# A nanobody against the neuronal cell adhesion molecule

Let's begin with the surface this nanobody covered: a patch made largely of beta strands on a fibronectin type-III domain of the human neuronal cell adhesion molecule. It offered acidic side chains, a valine among them, and backbone groups available for hydrogen bonding.

Target sequence: QAVNPRISNLTAAAAETYANISWEYEGPEHVNFYVEYGVAGSKEEWRKEIVNGSRSFFGLKGLMPGTAYKVRVGAVGDSGFVSSEDVFETGPA

Starting nanobody: EVQLVESGGGVVQPGGSLRLSCVASRIIVRYNAMAWYRQTPGNQRDWLATITTGGDTYYADSVKGRFTVSRDNAKNTVYLQMNSLRPEDTALYYCRDKTEGYWGQGTLVTVSS

Co-folded model of the target and the binder:
């Protein structure tokens, strides 16, 4: 029987220009996580990173200080694509 | 230790409204981004809304236009105004401070037809 995959506890530990994104994954073994992020409310295309499925963290660098970012972490599961999202704010300059 | 206490949950009919409150202690709401999440049984806790330190607000697509996050700095309280409620909004609702990551205990919202 297929396991219903979950991405949970998505957390951004944000500094001024950097954020450590971490999450937990429950589900079948898979190849990659997909990490997408961008300035919240912006019309620009999101940045997309591929993270090895053995890791549950990723460092976002080169962020603007005092800025809201939206982040989404996804994975392909047996029932299709699953994801979790959040909005965090970097520290002031 | 930081404490976040949610309240205002209850039973409401579809199309109804509720306002949730999150009273904070030992953290100052004005200086911390604050966010709301919800969780249904057997599922992950989903992000709904964030209010930044500058007062800008951001929403998940599923609630945009129906939910409004706000704050009252004098009362050290964050609110979630929920309008046009649907049965799928039934969940345990949590607030969270985005600096240290503390969670409240949650308040239950039931939307029943």
């Amino acid at each position: 029987q297929a396991v219903n995959p979950r991405i949970s506890n998505l957390t951004a530990a944000a500094a001024e220009t950097y954020a450590n994104i971490s999450w937990e994954y429950e589900g079948p073994e898979h190849v990659n996580f997909y990490v997408e992020y961008g300035v919240a409310g912006s019309k620009e295309e999101w940045r997309k990173e591929i993270v090895n499925g053995s890791r549950s963290f990723f460092g976002l660098k080169g962020l603007m200080p005092g800025t809201a970012y939206k982040v989404r972490v996804g994975a392909v599961g047996d029932s299709g694509f699953v994801s979790s999202e959040d909005v965090f704010e970097t520290g002031p300059a | 230790e930081v404490q976040l206490v949610e309240s205002g949950g209850g039973v409401v009919q579809p199309g109804g409204s509720l306002r949730l409150s999150c009273v904070a202690s030992r953290i100052i709401v004005r200086y911390n981004a604050m966010a709301w999440y919800r969780q249904t049984p057997g599922n992950q806790r989903d992000w709904l809304a964030t209010i930044t330190t500058g007062g800008d607000t951001y929403y998940a697509d599923s609630v945009k236009g129906r939910f409004t996050v706000s704050r009252d700095n004098a009362k050290n309280t964050v609110y979630l105004q929920m309008n046009s409620l649907r049965p799928e909004d039934t969940a345990l609702y949590y607030c969270r401070d985005k600096t240290e990551g503390y969670w409240g205990q949650g308040t239950l919202v039931t939307v029943s037809s």

Residues are numbered sequentially along each chain, without an antibody scheme. Every structure and binding effect I describe was computed, not measured.

In the starting model, the binder's framework laid W47 across target E85, D86 and V87, while Y37 hydrogen-bonded to target D86. From CDR2, T50 and Y58 met target V87, and T52 and T53 met target E89. CDR3 supplied a salt bridge from K98 to target D86. This design was the first lead, and each candidate was built on the current lead and compared with it.

## T52S/R96S

The first candidate shortened binder T52, which rested against target E89, and R96, which only grazed target L10, T11 and D86. In terms of predicted binding, the pair made the nanobody far inferior to the starting design. No reliable pose emerged, and I can't assign the loss to either edit alone.

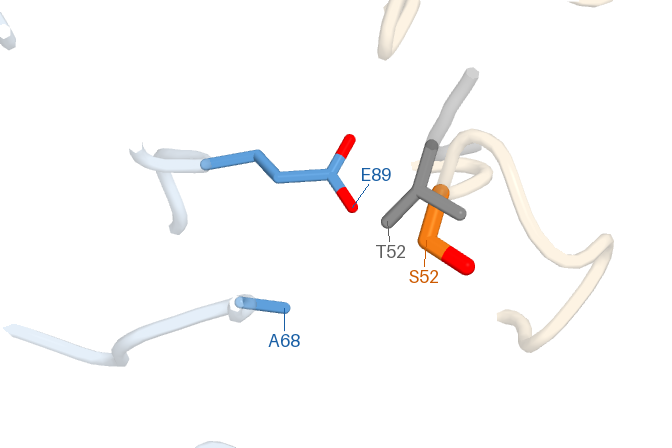
T52S is shown near target A68 and E89, with the old side chain gray, the new one orange and target residues blue. Dashes in these pictures mark polar contacts in a single prediction; some don't hold up in repeat predictions, and the text doesn't count them.

## K98A

Next, alanine replaced binder K98, the salt-bridge partner of target D86. When this was modeled, the complex was strongly destabilized. The binder could not be placed with confidence, which suggests that the starting arrangement relied on that charge pair.

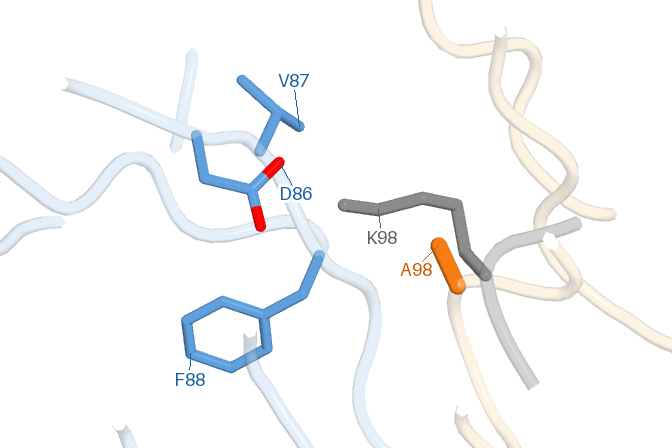
K98A is shown with target D86, V87 and F88.

## T50N/Y58I

Binder T50 lay against target V87 and hydrogen-bonded to its backbone, while Y58 covered target A40, A68 and V87. With asparagine and isoleucine in their places, predicted binding went down sharply. No dependable pose remained, perhaps because the fit around the valine had been disturbed.

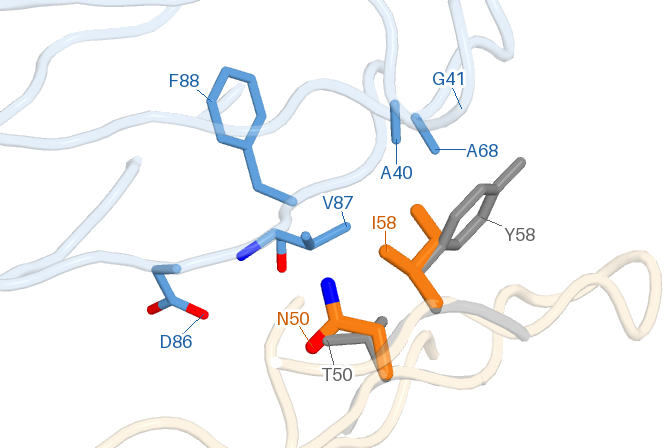
T50N/Y58I is overlaid on the earlier pose, near target A40, A68 and V87.

## K98A/E100Y

This candidate removed binder K98's salt bridge to target D86 and put tyrosine at E100, which had no steady contact. Judged against the current lead, its predicted hold was firmer, and both edits were carried forward.

The pose shifted. Binder A98 made a backbone-to-backbone hydrogen bond with target E89, as did R45 with target N9, and Y100 brushed target A13, A14, G91 and P92. Binder A33 and Y37 gained packing against target E89 and T11, respectively, while T52 left target E89 and Y58 left target A68.

Remember that K98A alone had fared badly, so E100Y made the difference in that background. Removing a negative charge near an acidic surface may have helped, as may the ring's light contacts.

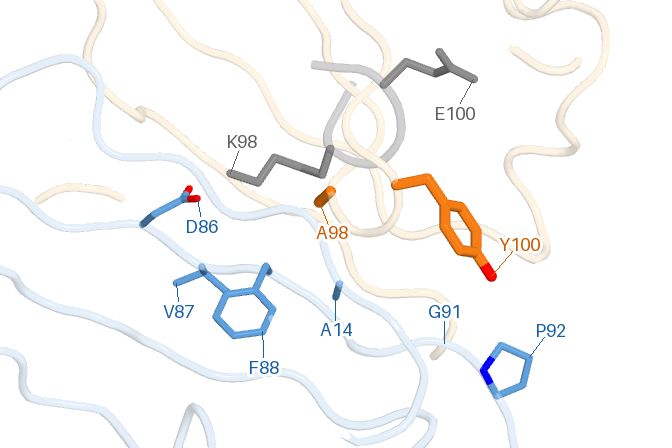
K98A/E100Y is shown with target A14, D86, G91 and P92.

## T53L/A98S

Both positions here engaged target E89: binder T53 through packing and hydrogen bonds, A98 through its backbone. Relative to the current lead, T53L/A98S was predicted to be a much poorer binder. The model found no convincing pose. Leucine lacks threonine's hydroxyl, a plausible cause, though the serine may have contributed.

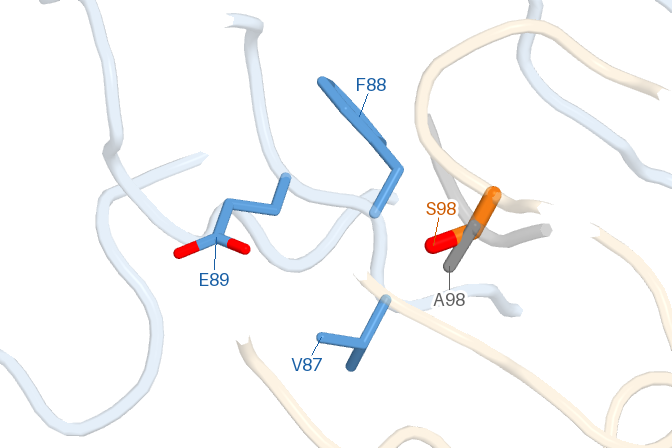
A98S is shown beside target V87, F88 and E89.

## N32R

In CDR1, arginine replaced binder N32, which had no lasting contact with the target. In terms of predicted binding, this made the nanobody superior to the current lead, and the edit was kept. R32 made no lasting contact either, so the contacts don't explain the gain. Longer-range attraction to the acidic surface is one possibility.

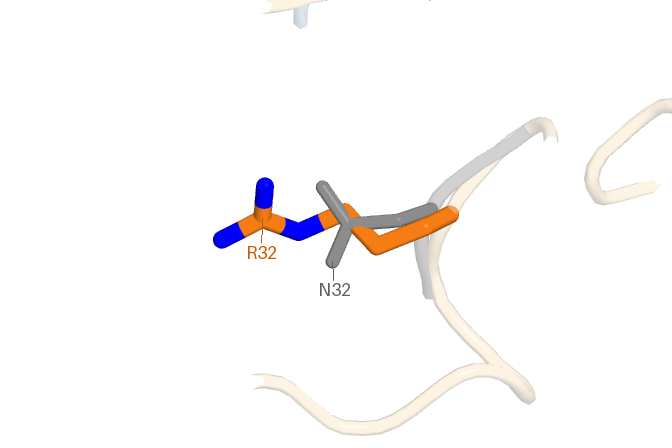
N32R is shown with no target residue close enough to draw.

## A33L/T53S

Binder A33 and T53 both pressed against target E89, and T53 also hydrogen-bonded to it. When A33L/T53S was modeled, the complex was greatly destabilized.

L33 reached target F88 and E89, but S53 only skimmed E89, its hydrogen bonds gone. The binder moved, gaining contacts that included a salt bridge from R96 to target D86, while losing backbone bonds to target N9 and Y37's packing against target T11. The larger leucine may have displaced it, although the two edits weren't separated.

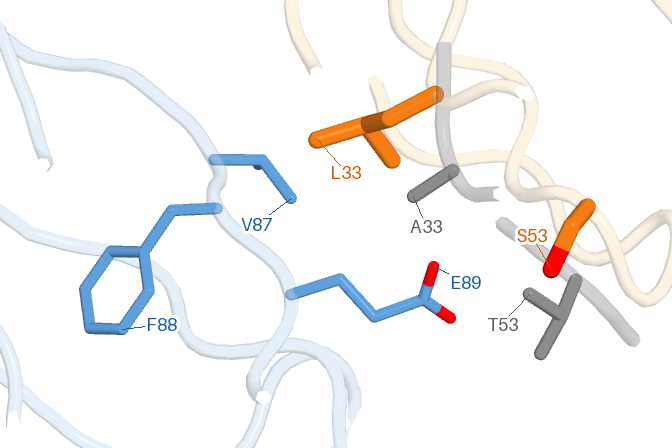
A33L/T53S is shown with target V87, F88 and E89.

## T53K/Y58L

Here lysine replaced binder T53, the partner of target E89, and leucine replaced Y58, which rested on target A40 and V87. With these edits, computed binding fell steeply, leaving no trustworthy pose. You might expect lysine to suit a glutamate, but any attraction apparently failed to offset the lost hydroxyl, the lost ring, or both.

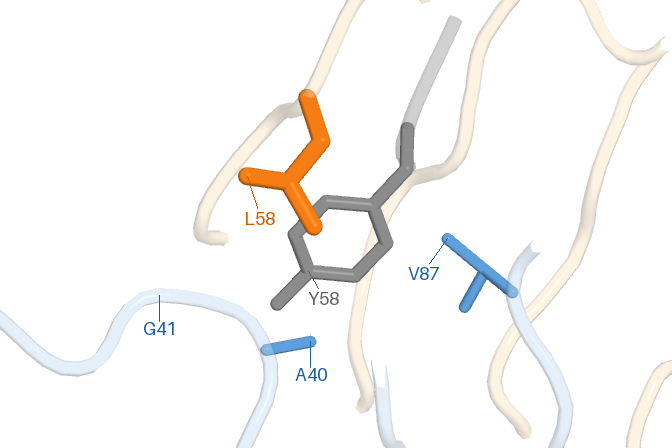
Y58L is shown near target A40, G41 and V87.

## Y58L/T99L

Leucine went in at binder Y58, over target A40 and V87, and at T99, which lay against target E89 and T90 and bonded to the backbones of A14 and E89. Judged against the current lead, the predicted hold was far looser. The binder's placement became uncertain. Either aromatic packing or threonine's hydrogen bonding could have been the critical loss.

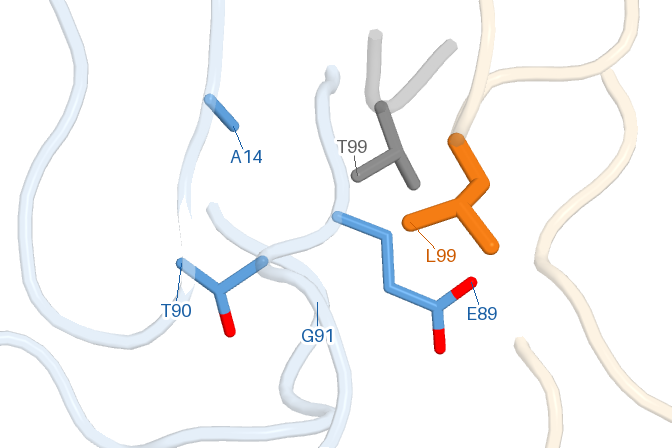
T99L is shown with target A14, E89, T90 and G91.

## Y58F/Y100S

This candidate took the hydroxyl off binder Y58, beside target A40 and V87, and the ring off Y100, which brushed target A13, A14, G91 and P92. Relative to the current lead, it was predicted to be a poorer binder.

F58 kept the same packing partners, but S100 had no steady contact, and binder A98 and T99 lost their bonds to target E89. That hints that Y100 helped to position CDR3, without clearing Y58F.

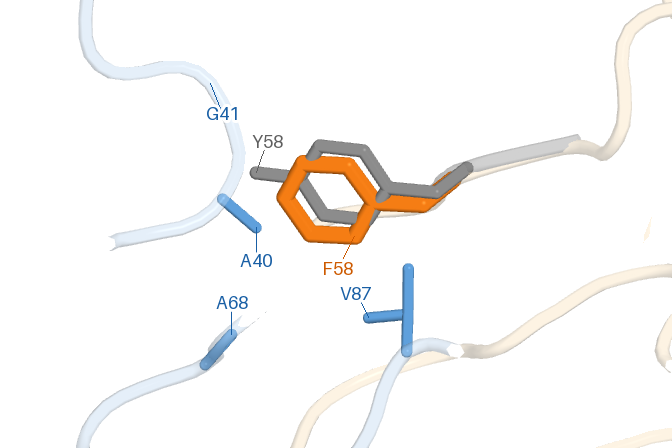
Y58F is shown with target A40, G41, A68 and V87.

## T50Y/Y58I

Back at target V87, tyrosine replaced binder T50, which bonded to that residue's backbone, and isoleucine replaced Y58, which touched it and target A40. In terms of predicted binding, the result was far inferior to the current lead. No clear pose was found. Crowding at binder position 50 and poorer coverage at 58 are both plausible.

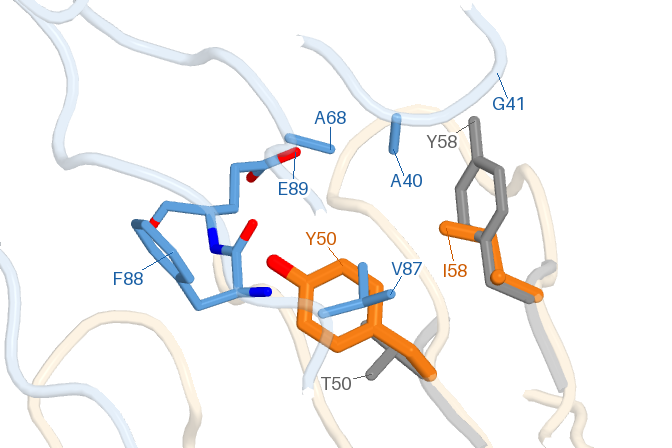
T50Y/Y58I is overlaid on the earlier pose, near target A40, A68, V87 and E89.

## T99L

Now leucine alone replaced binder T99, which bonded to the backbones of target A14 and E89 and sat against E89 and T90. When this was modeled, the complex was severely destabilized.

L99 touched target T90 and G91 but made neither hydrogen bond. Binder A98 also lost its bond to target E89, and Y37 and R96 came away from target T11. The small, polar threonine probably held CDR3 close to the target's backbone.

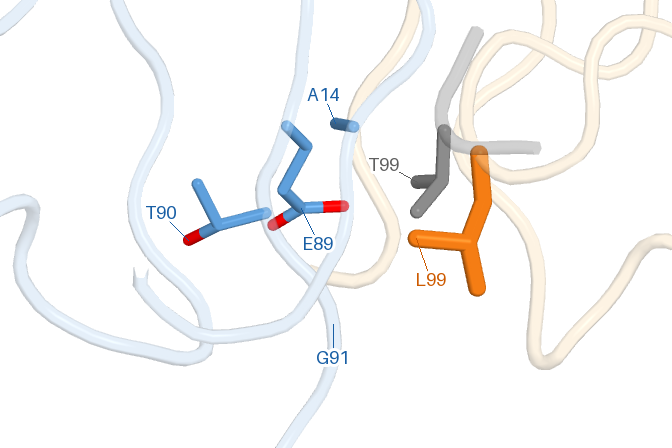
T99L is shown among target A14, E89, T90 and G91.

## T53A/Y100F

Each edit here removed a hydroxyl, one from binder T53 at target E89, the other from Y100, lightly touching target A13, A14, G91 and P92. With both made, predicted binding went down. A53 retained only the backbone bond to target E89, and F100 grazed only target A14. Keeping that bond may explain why the loss was milder than in the earlier candidates that changed T53.

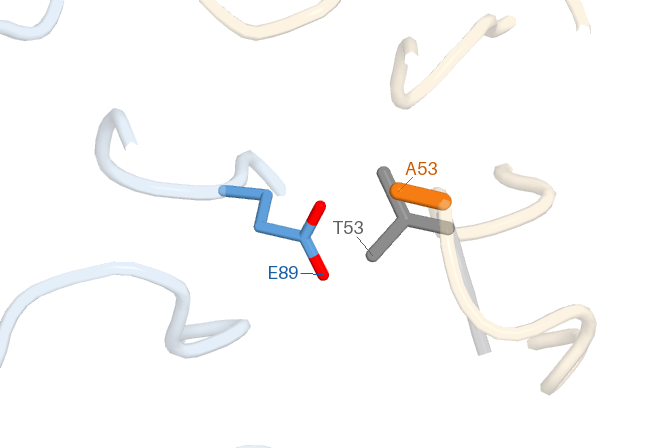
T53A is shown beside target E89.

## Y58M/Y100R

Flexible side chains replaced two binder rings: Y58, on target A40 and V87, and Y100, skimming target A13, A14, G91 and P92. Judged against the current lead, the modeled hold was much looser, with no credible pose. Added positive charge apparently did not compensate for losing one or both rings.

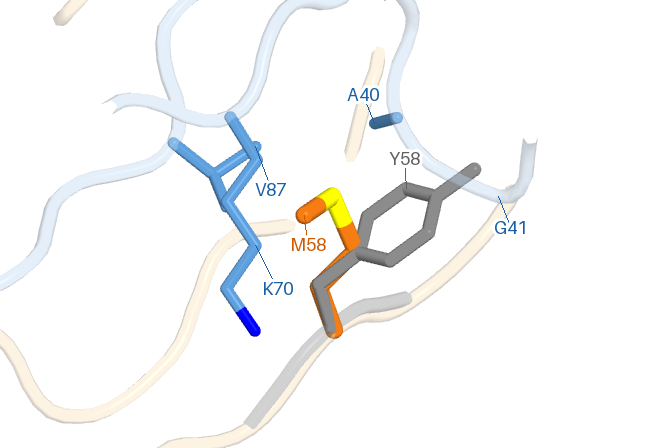
Y58M is overlaid on the earlier pose, near target A40, G41, K70 and V87.

## T50W

Tryptophan then replaced binder T50, which nestled against target V87 and bonded to its backbone. Relative to the current lead, this made a far poorer binder in the prediction. The model could not settle on a pose. Most likely the indole was too large for a site so close to the target's strand.

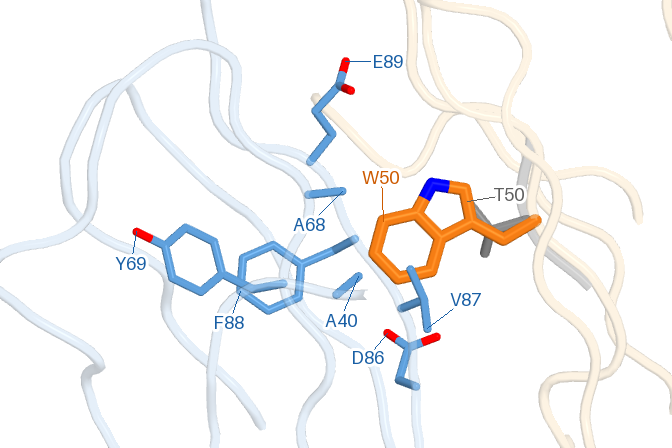
T50W is overlaid on the earlier pose, near target A68, Y69, V87 and F88.

## T50S

Serine removed just a methyl group from binder T50, preserving the hydroxyl that bonded to the backbone of target V87. In terms of predicted binding, this made the nanobody far inferior to the current lead. Yet S50 kept both the bond and the packing, so the contacts don't account for the loss. Perhaps threonine's branch filled a small space or steadied the hydroxyl.

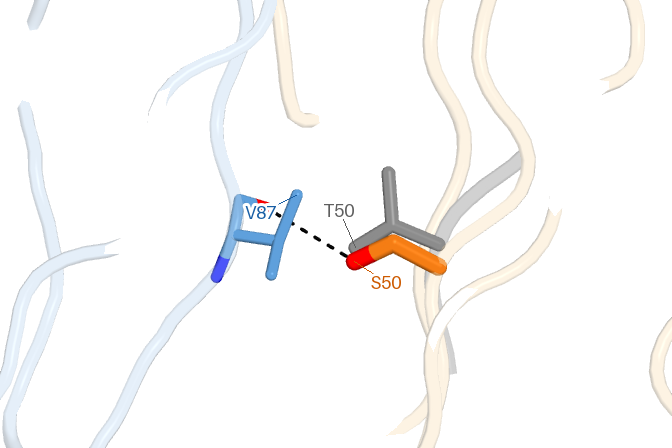
T50S is shown beside target V87.

## A98I/Y100S

This candidate enlarged binder A98, backbone-bonded to target E89, and shrank Y100, which grazed target A13, A14, G91 and P92. When it was modeled, the complex was heavily destabilized.

I98 leaned on target F88 and lost the backbone bond, while S100 made no steady contact. Binder T99 lost its bond to target A14, and Y37 and R96 left target T11. The drop exceeded that of Y58F/Y100S, suggesting that bulk at 98 added a penalty.

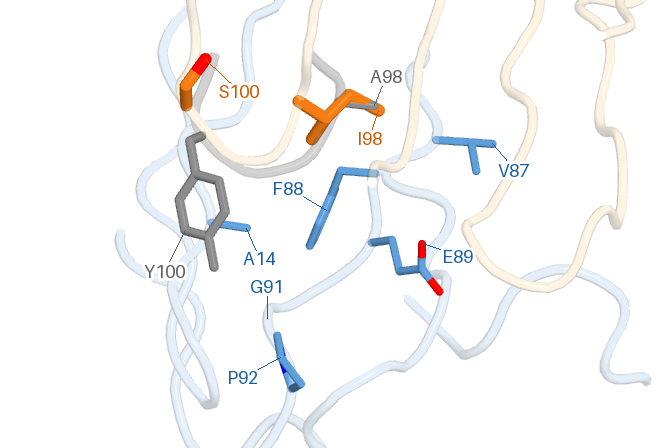
A98I/Y100S is shown with target A14, F88, E89, G91 and P92.

## A33I

Isoleucine replaced binder A33, which rested against target E89. With this edit, predicted binding dropped sharply, and no reliable pose was obtained. Together with A33L/T53S, this suggests there was little room beyond a methyl group.

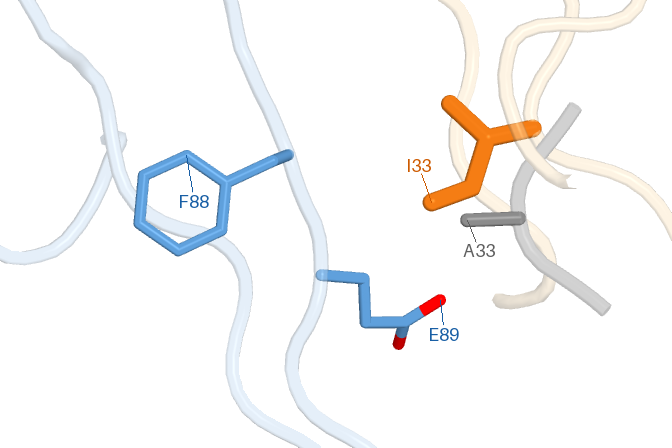
A33I is shown beside target F88 and E89.

## N32R/K98A/E100Y

The best design overall carried these three edits. It was predicted to bind far better than the starting nanobody, and its interface was modeled with confidence.

Final sequence: EVQLVESGGGVVQPGGSLRLSCVASRIIVRYRAMAWYRQTPGNQRDWLATITTGGDTYYADSVKGRFTVSRDNAKNTVYLQMNSLRPEDTALYYCRDATYGYWGQGTLVTVSS

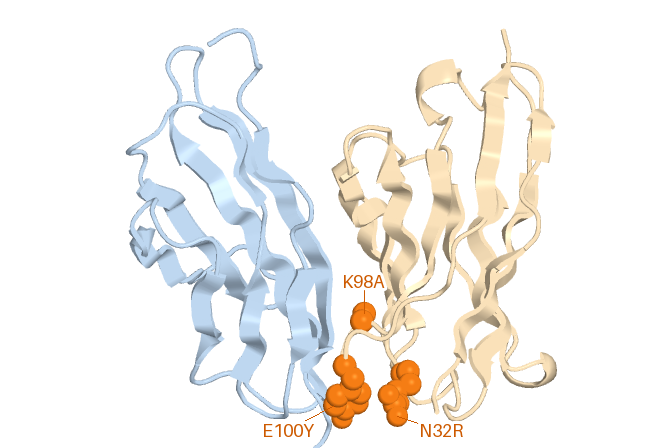
The whole final complex is shown with the target pale blue, the binder pale orange and side chains differing from the start as orange spheres.

## What this target wants

So what should you take away? The predictions favored a binder that lay close along target E85 to T90 and hydrogen-bonded to its backbone. Framework Y37 and W47 supplied aromatic packing there. Nearby, binder N43 and R45 bonded to target N9, R96 bonded to target A12, and Y37, R96 and W103 met target T11, though none of these was edited alone.

The clearest preferences were for threonine at binder 50, against target V87, and at 99, against target E89 and T90. The predictions also favored alanine at binder 33 and, on the weaker evidence of paired edits, threonine at 53 and tyrosine at 58. Alanine at 98 was favored only together with tyrosine at 100, and arginine at 32 helped without a steady contact.

They argued against bulk at binder 33 and 50, and probably 98, against trading the interface threonines for leucine or even serine, and against giving up the rings at 58 and 100. On this surface, the models preferred small, closely fitting side chains at the center, with aromatic ones around them.